# Substitutions at the interface of a helical minibinder with lysozyme

An arginine on a loop of the target, lysozyme, was the most distinctive residue of the site, meeting polar, aliphatic and aromatic side chains of a 90-residue minibinder. Beside it lay a helical surface rich in isoleucine and leucine. All structures and effects on binding described here were predicted by computation, and none should be taken as an experimental result.

Target sequence: MKKIIKKINQNLDFYKIFKPQLSPKKMLELGVFGGSYFGTNIKEFPKSWFENAKISKSFDVNVNRFRTKAGLSREHWIEKGWIFKEDPLGWFQWYCRFYNGRRIAHIDEIQIKRWKNFRRHVTAIEKNCEKGDLGCRRRQRQAILQWAYNPFI

Starting binder sequence: NPFTEDERDQLRQIRITFQYLMAKLRALLAHVRSEGADEEDIQEVLQMMRDLRKDAQADVAEVFRAHRRAVGQGGRAASASEADAVLDAQ

Folding the sequences together gives this model.
């Protein structure tokens, strides 16, 4: 009885933590993942997300808002066992599905903790760049953008 | 002064999470009652439901406050009635 109550309390707590700063639509409009994250498989999500999205047939670094490659490859994530079968394309696929209304508490907890831990890169930009100097730490700014943090800090 | 798309999306996210978690708490409440749990356990689950609603109301209130600031109407938060309309919508 008390174990079940504690488990649900833990679920309540981690959903409070997740405060993404950018919608999937806005991330796609700004330019993420070289424009080729979903490939041709975009039917799952609202068409409106893609009306002004920056899209490419294959990875194009010039589509990215900061004109740089960021983060570790999907292959590296697979090697480390970080990919769930529910979201084989990675964290951004999970975020899109979550934003679209899907809730799977045990997956959401892990993906939200990963998002929270990525905040260290936001802090690094804040500590080492003058506010508004968007040329400072462009690779890191592209990385936090791809994790739904505001990169224009 | 209508809500922006971003503000409507934030409210929708708050509602979806609230309704998902409240459904889990309602199921828990039914379960603990069916197991003959003592009144203390029942009251703990009821308190969790009240706290969930209060926390969700605060999240809605912050979206309203930010909206009203942005449109020049001060930082007035949503009333409990306004927040519940968002949370309980289908």
């Amino acid at each position: 009885m008390k174990k079940i109550i504690k488990k649900i309390n833990q679920n309540l707590d981690f959903y409070k933590i997740f405060k993404p700063q950018l919608s999937p639509k806005k991330m796609l409009e700004l330019g993420v993942f070289g424009g080729s994250y979903f490939g041709t498989n975009i039917k799952e999500f609202p068409k409106s997300w893609f009306e002004n999205a920056k899209i490419s047939k294959s990875f194009d670094v010039n589509v990215n808002r900061f004109r740089t490659k960021a983060g570790l490859s999907r292959e590296h994530w697979i090697e480390k066992g970080w990919i769930f079968k529910e979201d084989p394309l990675g964290w951004f696929q999970w975020y899109c599905r979550f934003y679209n209304g899907r809730r799977i508490a045990h997956i959401d907890e892990i993906q939200i903790k990963r998002w929270k831990n990525f905040r260290r890169h936001v802090t690094a930009i804040e500590k080492n760049c003058e506010k508004g100097d968007l040329g400072c730490r462009r690779r890191q700014r592209q990385a936090i953008l791809q994790w739904a943090y505001n990169p224009f800090i | 002064n209508p809500f922006t798309e971003d503000e409507r999306d934030q409210l929708r996210q708050i509602r979806i999470t609230f309704q998902y978690l409240m459904a889990k708490l309602r199921a828990l409440l039914a379960h603990v009652r069916s197991e003959g749990a003592d009144e203390e356990d029942i009251q703990e689950v009821l308190q969790m439901m009240r706290d969930l609603r209060k926390d969700a109301q605060a999240d809605v209130a912050e979206v309203f406050r930010a909206h009203r600031r942005a449109v020049g109407q001060g930082g007035r938060a949503a009333s409990a009635s306004e927040a519940d309309a968002v949370l309980d919508a289908q």

Binder helix 1 ran from target Y99 and R103, past Y15, to M1, while helix 2 followed the target from I5 to K19. Each trial was made on, and compared with, the parent sequence, meaning the best design up to that point.

## The polar end of helix 1 and the adjoining surface

In trial 1, the binder substitutions D9L and T17Y were together predicted to impair binding. Binder D9 had hydrogen-bonded to target Y99, which leucine only grazed. Binder Y17 still lay against target Y15 but lacked the threonine's hydrogen bond to target R103. Binder Q13 also lost its bond to R103, and binder Y20 its bond to the target backbone. The thinner polar network probably explained the result, although neither substitution could be blamed alone.

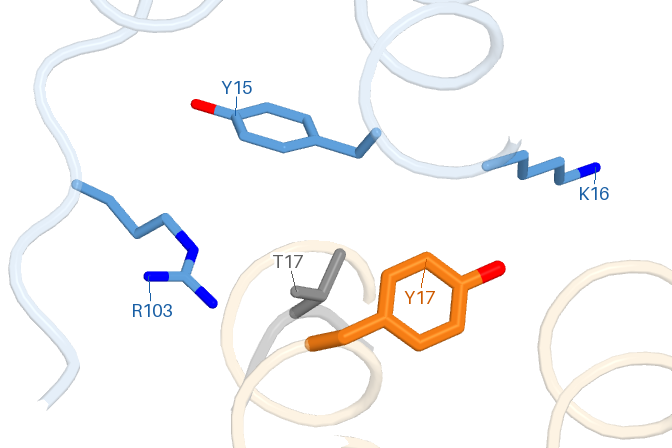
Binder T17Y is shown beside target Y15, K16 and R103, with the old side chain in gray, the new one in orange and target residues in blue. In every panel, a dashed line is a polar contact in that particular model; only those that persist from model to model count as bonds in the text.

Trial 2 introduced E5W, which scored far below the parent sequence. Binder E5, near the start of helix 1, had formed a salt bridge with target K25. Tryptophan could not supply that charge, but the variant could not be placed reliably on the target, so the cause of so large a drop remained uncertain.

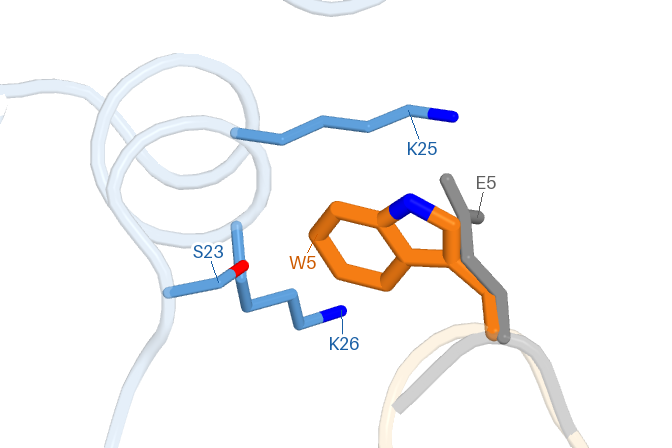
Binder E5W is shown near target S23, K25 and K26, with the variant laid onto the earlier design's pose.

The pairing of D9H with V45L in trial 3 was predicted to be tolerated, scoring about level with the parent sequence. Binder H9 rested on target Y99 without a hydrogen bond, while the longer L45 on helix 2 reached target M1 as well as I5. The salt bridge from binder E5 disappeared, and one formed between binder D59 and target K16. Gains and losses may have cancelled, and neither substitution was kept.

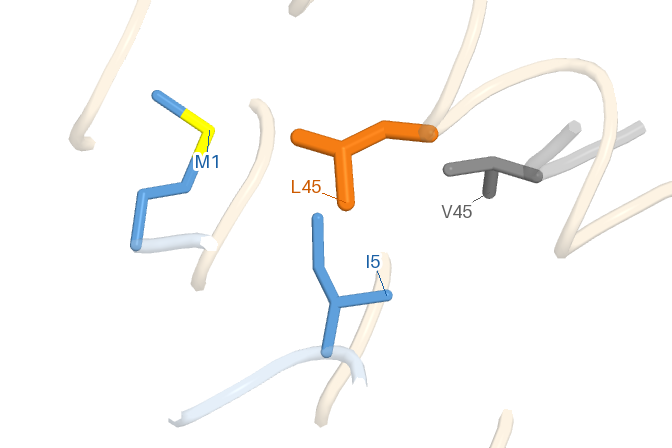
Binder V45L is shown with target M1 and I5.

## The central aromatic contact and the hydrophobic face

Trial 4 combined Y20W and L52M, left predicted binding essentially unchanged and was not carried forward. Binder Y20, midway along helix 1, had lain against target Y15 and R103 and hydrogen-bonded to the backbone of A105. Tryptophan lost that bond but touched all three residues, suggesting that a broad ring could compensate. On helix 2, M52 made only marginal contact with target L12, where leucine had packed.

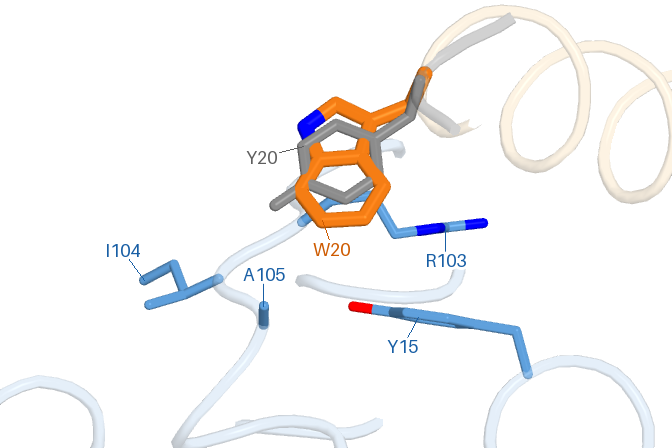
Binder Y20W is shown among target Y15, R103, I104 and A105.

D9F and D41F, made together in trial 5, were predicted to be damaging. Binder F9 stayed against target Y99 but could not hydrogen-bond to it. On helix 2, F41 covered target M1 and I5, whereas the aspartate had scarcely reached M1. Binder L28 and V45, however, lost their respective contacts with target I8 and I5, so the new ring may have displaced existing packing.

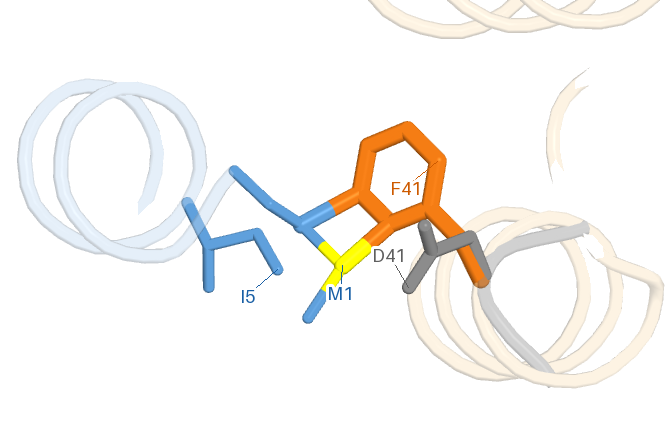
Binder D41F is shown with target M1 and I5, with the old binder laid onto the new pose.

With Y20E and E44M, trial 6 scored far below the parent sequence. Binder E20 still touched target R103 but lost both the packing against Y15 and the bond to A105. Binder M44 met target I5 just as the glutamate had, and the bond from binder D9 to target Y99 disappeared. Removal of the aromatic ring was the likelier cause, although it was not tested alone; an acid beside the target arginine did not appear to replace it.

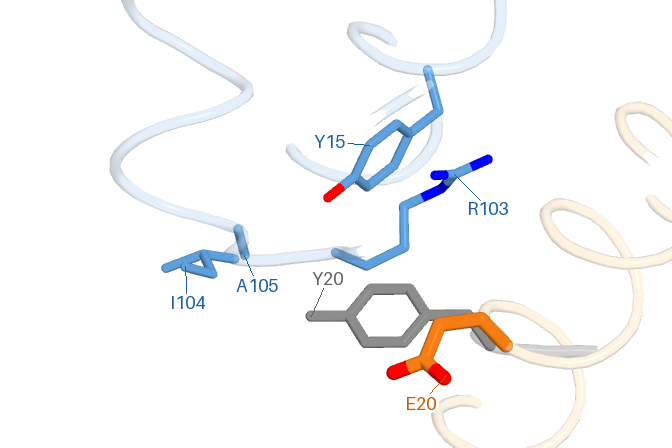
Binder Y20E is shown with target Y15, R103, I104 and A105.

In trial 7, L28K and L52Y were predicted to be tolerated, with no net change, and were not retained. Binder L28 on helix 1 had spanned target I4, I5 and I8, whereas lysine touched only I8. Binder Y52 exchanged the leucine's contact with target L12 for a hydrogen bond to D13 and packing against K16. These additions may have offset the reduced hydrophobic coverage.

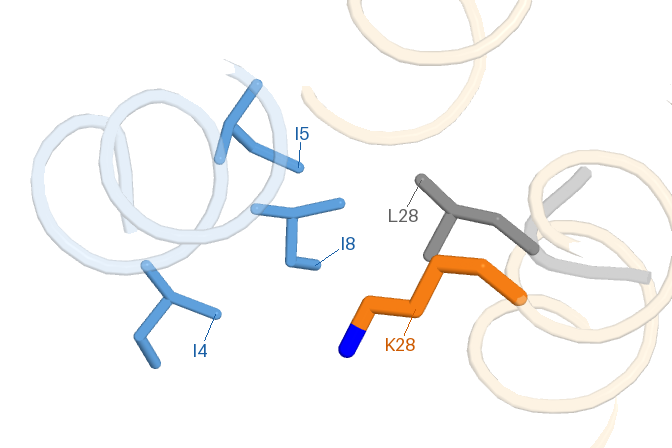
Binder L28K is shown against target I4, I5 and I8.

Trial 8 made the single substitution V32A, which was predicted to improve binding. Both valine and alanine at this helix 1 position touched target M1, and the only contact lost was between binder E35 and that methionine. The contacts did not explain the gain, although alanine's greater helix propensity may have contributed. V32A entered the parent sequence.

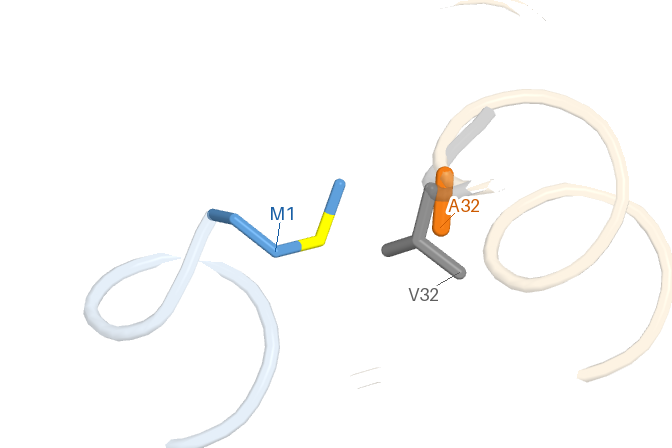
Binder V32A is shown next to target M1.

## The surface around target Y15 and R103

Trial 9, carrying I16L and L25F on helix 1, scored below the new parent sequence. Binder I16 had touched target G101 and R103, but leucine reached only G101. Binder F25 kept the contact with target I8, and binder K24 gained one, while binder L28 and M48 lost theirs. Either the altered branching beside the loop or crowding by the larger ring could have been responsible.

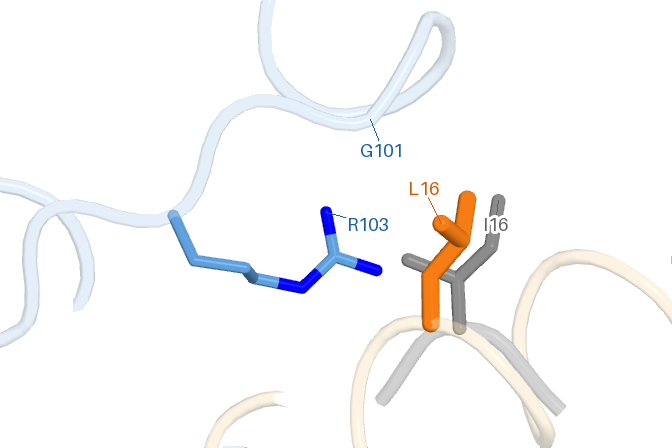
Binder I16L is shown with target G101 and R103.

In trial 10, D9N and T17N were predicted to be advantageous. Both asparagines preserved the earlier interactions: binder N9 packed against and hydrogen-bonded to target Y99, and binder N17 lay on target Y15 while bonding to R103. Elsewhere, binder K24 replaced L28 against target I8, binder D59 gained a salt bridge to target K16, and binder E5 lost its own. Neutral amides apparently suited these polar partners, but the contacts did not reveal which substitution mattered. Both were carried forward with V32A.

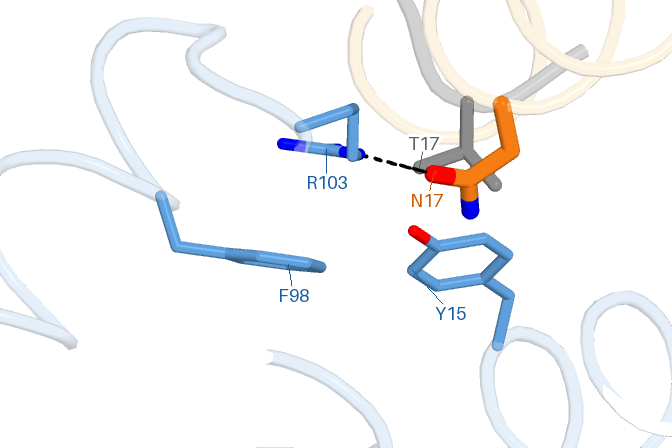
Binder T17N is shown beside target Y15, F98 and R103.

L21R and E44I followed in trial 11 and were predicted to impair binding. Binder R21 kept the leucine's contacts with target L12 and Y15 and added a hydrogen bond to the L12 backbone, while binder I44 largely withdrew from target I5. Binder Q13 lost its bond to target R103, I16 its packing there, and N17 its packing against target Y15. Accommodating a long, charged side chain may have disturbed these neighbors on helix 1.

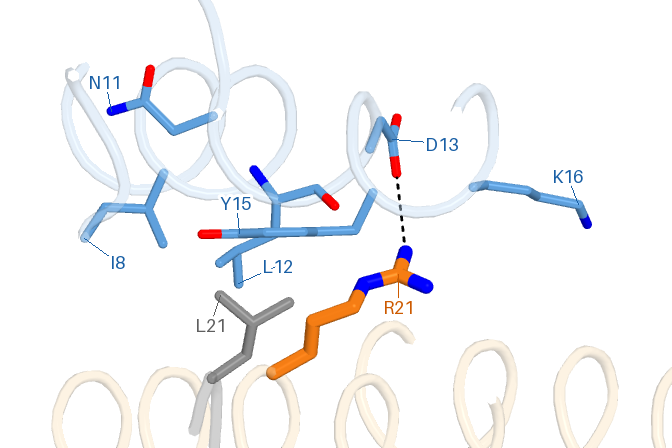
Binder L21R is shown among target I8, N11, L12, D13, Y15 and K16.

## Helix 1 from target Y99 to the isoleucine patch

Trial 12 paired Q13I with D41F and scored below the parent sequence. Binder Q13 had bridged the target Y99 backbone and R103 through hydrogen bonds, whereas isoleucine simply packed against target P20, F98 and Y99. Binder F41 again covered target M1 and I5. New contacts appeared at the start of helix 1, but binder Y20 parted from target A105. The added hydrophobic contact seemingly did not repay the lost bonds.

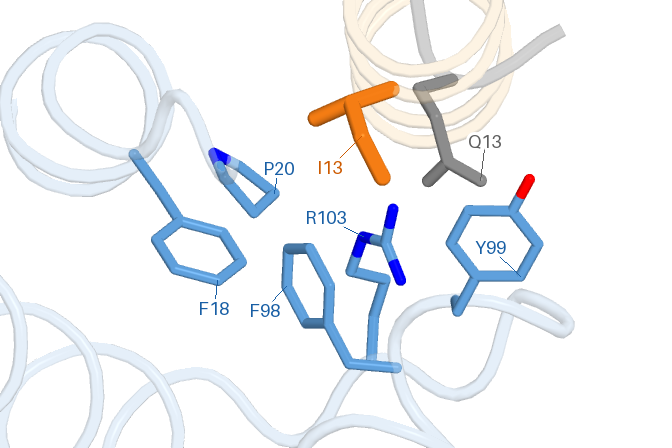
Binder Q13I is shown with target F18, P20, F98, Y99 and R103.

The substitutions of trial 13, R12H and A32K, were predicted to be damaging. Binder R12 had hydrogen-bonded to the backbone of target Y99 and N100, but the shorter histidine reached only Y99. Binder K32 packed against target M1, which the alanine by then only brushed. Although binder E5 gained contacts with target L22 and S23, binder N9 and Q13 lost their bonds to Y99, suggesting a less favorable seating of helix 1.

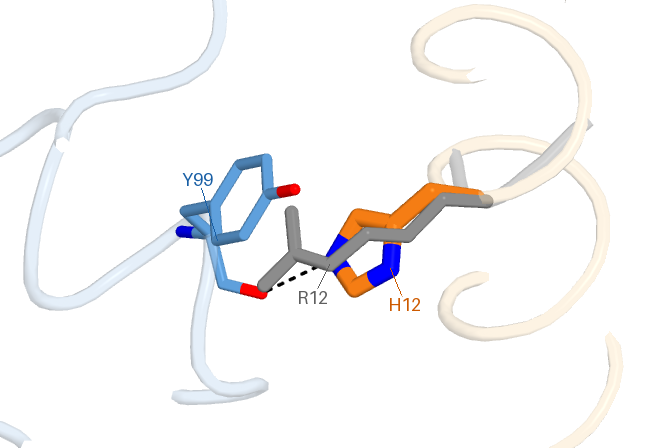
Binder R12H is shown beside target Y99, with the old binder laid onto the new pose.

Trial 14 changed only binder N9, and N9E was predicted to impair binding. Glutamate remained against target Y99 but lost the hydrogen bond, with no other contact changes. Because aspartate had made that bond, the extra side-chain length was a likelier reason for its loss than charge. Histidine had also lacked it in trial 3 without a net penalty, though alongside a second substitution.

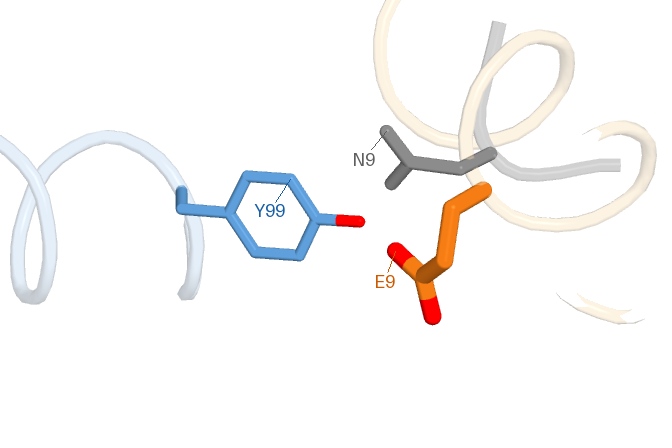
Binder N9E is shown with target Y99.

In trial 15, L21Y with L28I was predicted to be severely damaging. Binder Y21 added target I8 and N11 to the leucine's contacts with L12 and Y15, while binder I28 kept target I4 but lost M1. Binder Y20 lost both its bond and its packing with target A105, and binder K24 left target I8. The bulky tyrosine may have pushed its neighbors out of position, although its effect was not separated from that of L28I.

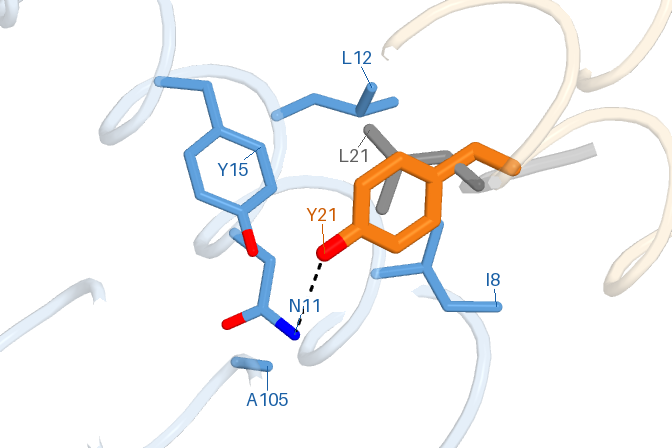
Binder L21Y is shown among target I8, N11, L12, Y15 and A105.

## The whole interface

The best design was that of trial 10, which carried D9N, T17N and V32A and scored far above the starting design, with a confidently predicted interface.

Final binder sequence: NPFTEDERNQLRQIRINFQYLMAKLRALLAHARSEGADEEDIQEVLQMMRDLRKDAQADVAEVFRAHRRAVGQGGRAASASEADAVLDAQ

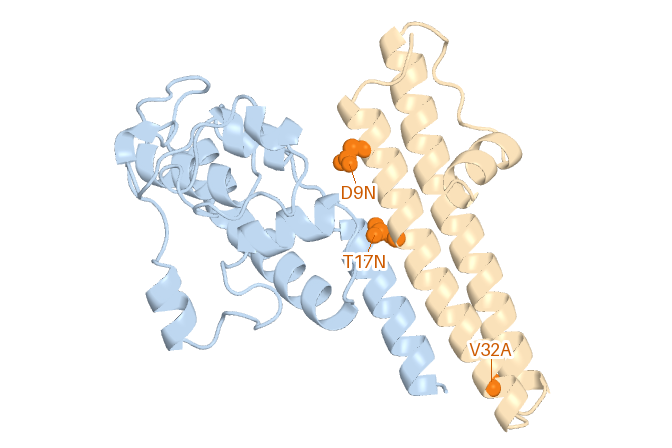
The final complex is shown with the target in pale blue, the binder in pale orange and the side chains from D9N, T17N and V32A as orange spheres.

The predictions favored a binder that met the target's Y99 to A105 segment with hydrogen bonds. These came from asparagines at binder positions 9 and 17, a long arginine at 12 and glutamine at 13, with I16 packed alongside. Binder position 20 appeared to need an aromatic ring against target Y15 and R103. Aliphatic binder residues L21, L25, L28, M48 and L52 covered the hydrophobic face, acidic D55 and D59 paired with target K16, and alanine was preferred to valine at binder position 32.

The predictions disfavored tryptophan at binder position 5 and glutamate at 9, each tested alone. Paired substitutions argued, less directly, against replacing the hydrogen-bonding residues with hydrophobic ones, removing the ring at 20, placing arginine or tyrosine at 21, or adding phenylalanine at 25 or 41. Larger side chains often gained contacts of their own while others were lost, and the predictions favored keeping the polar network intact.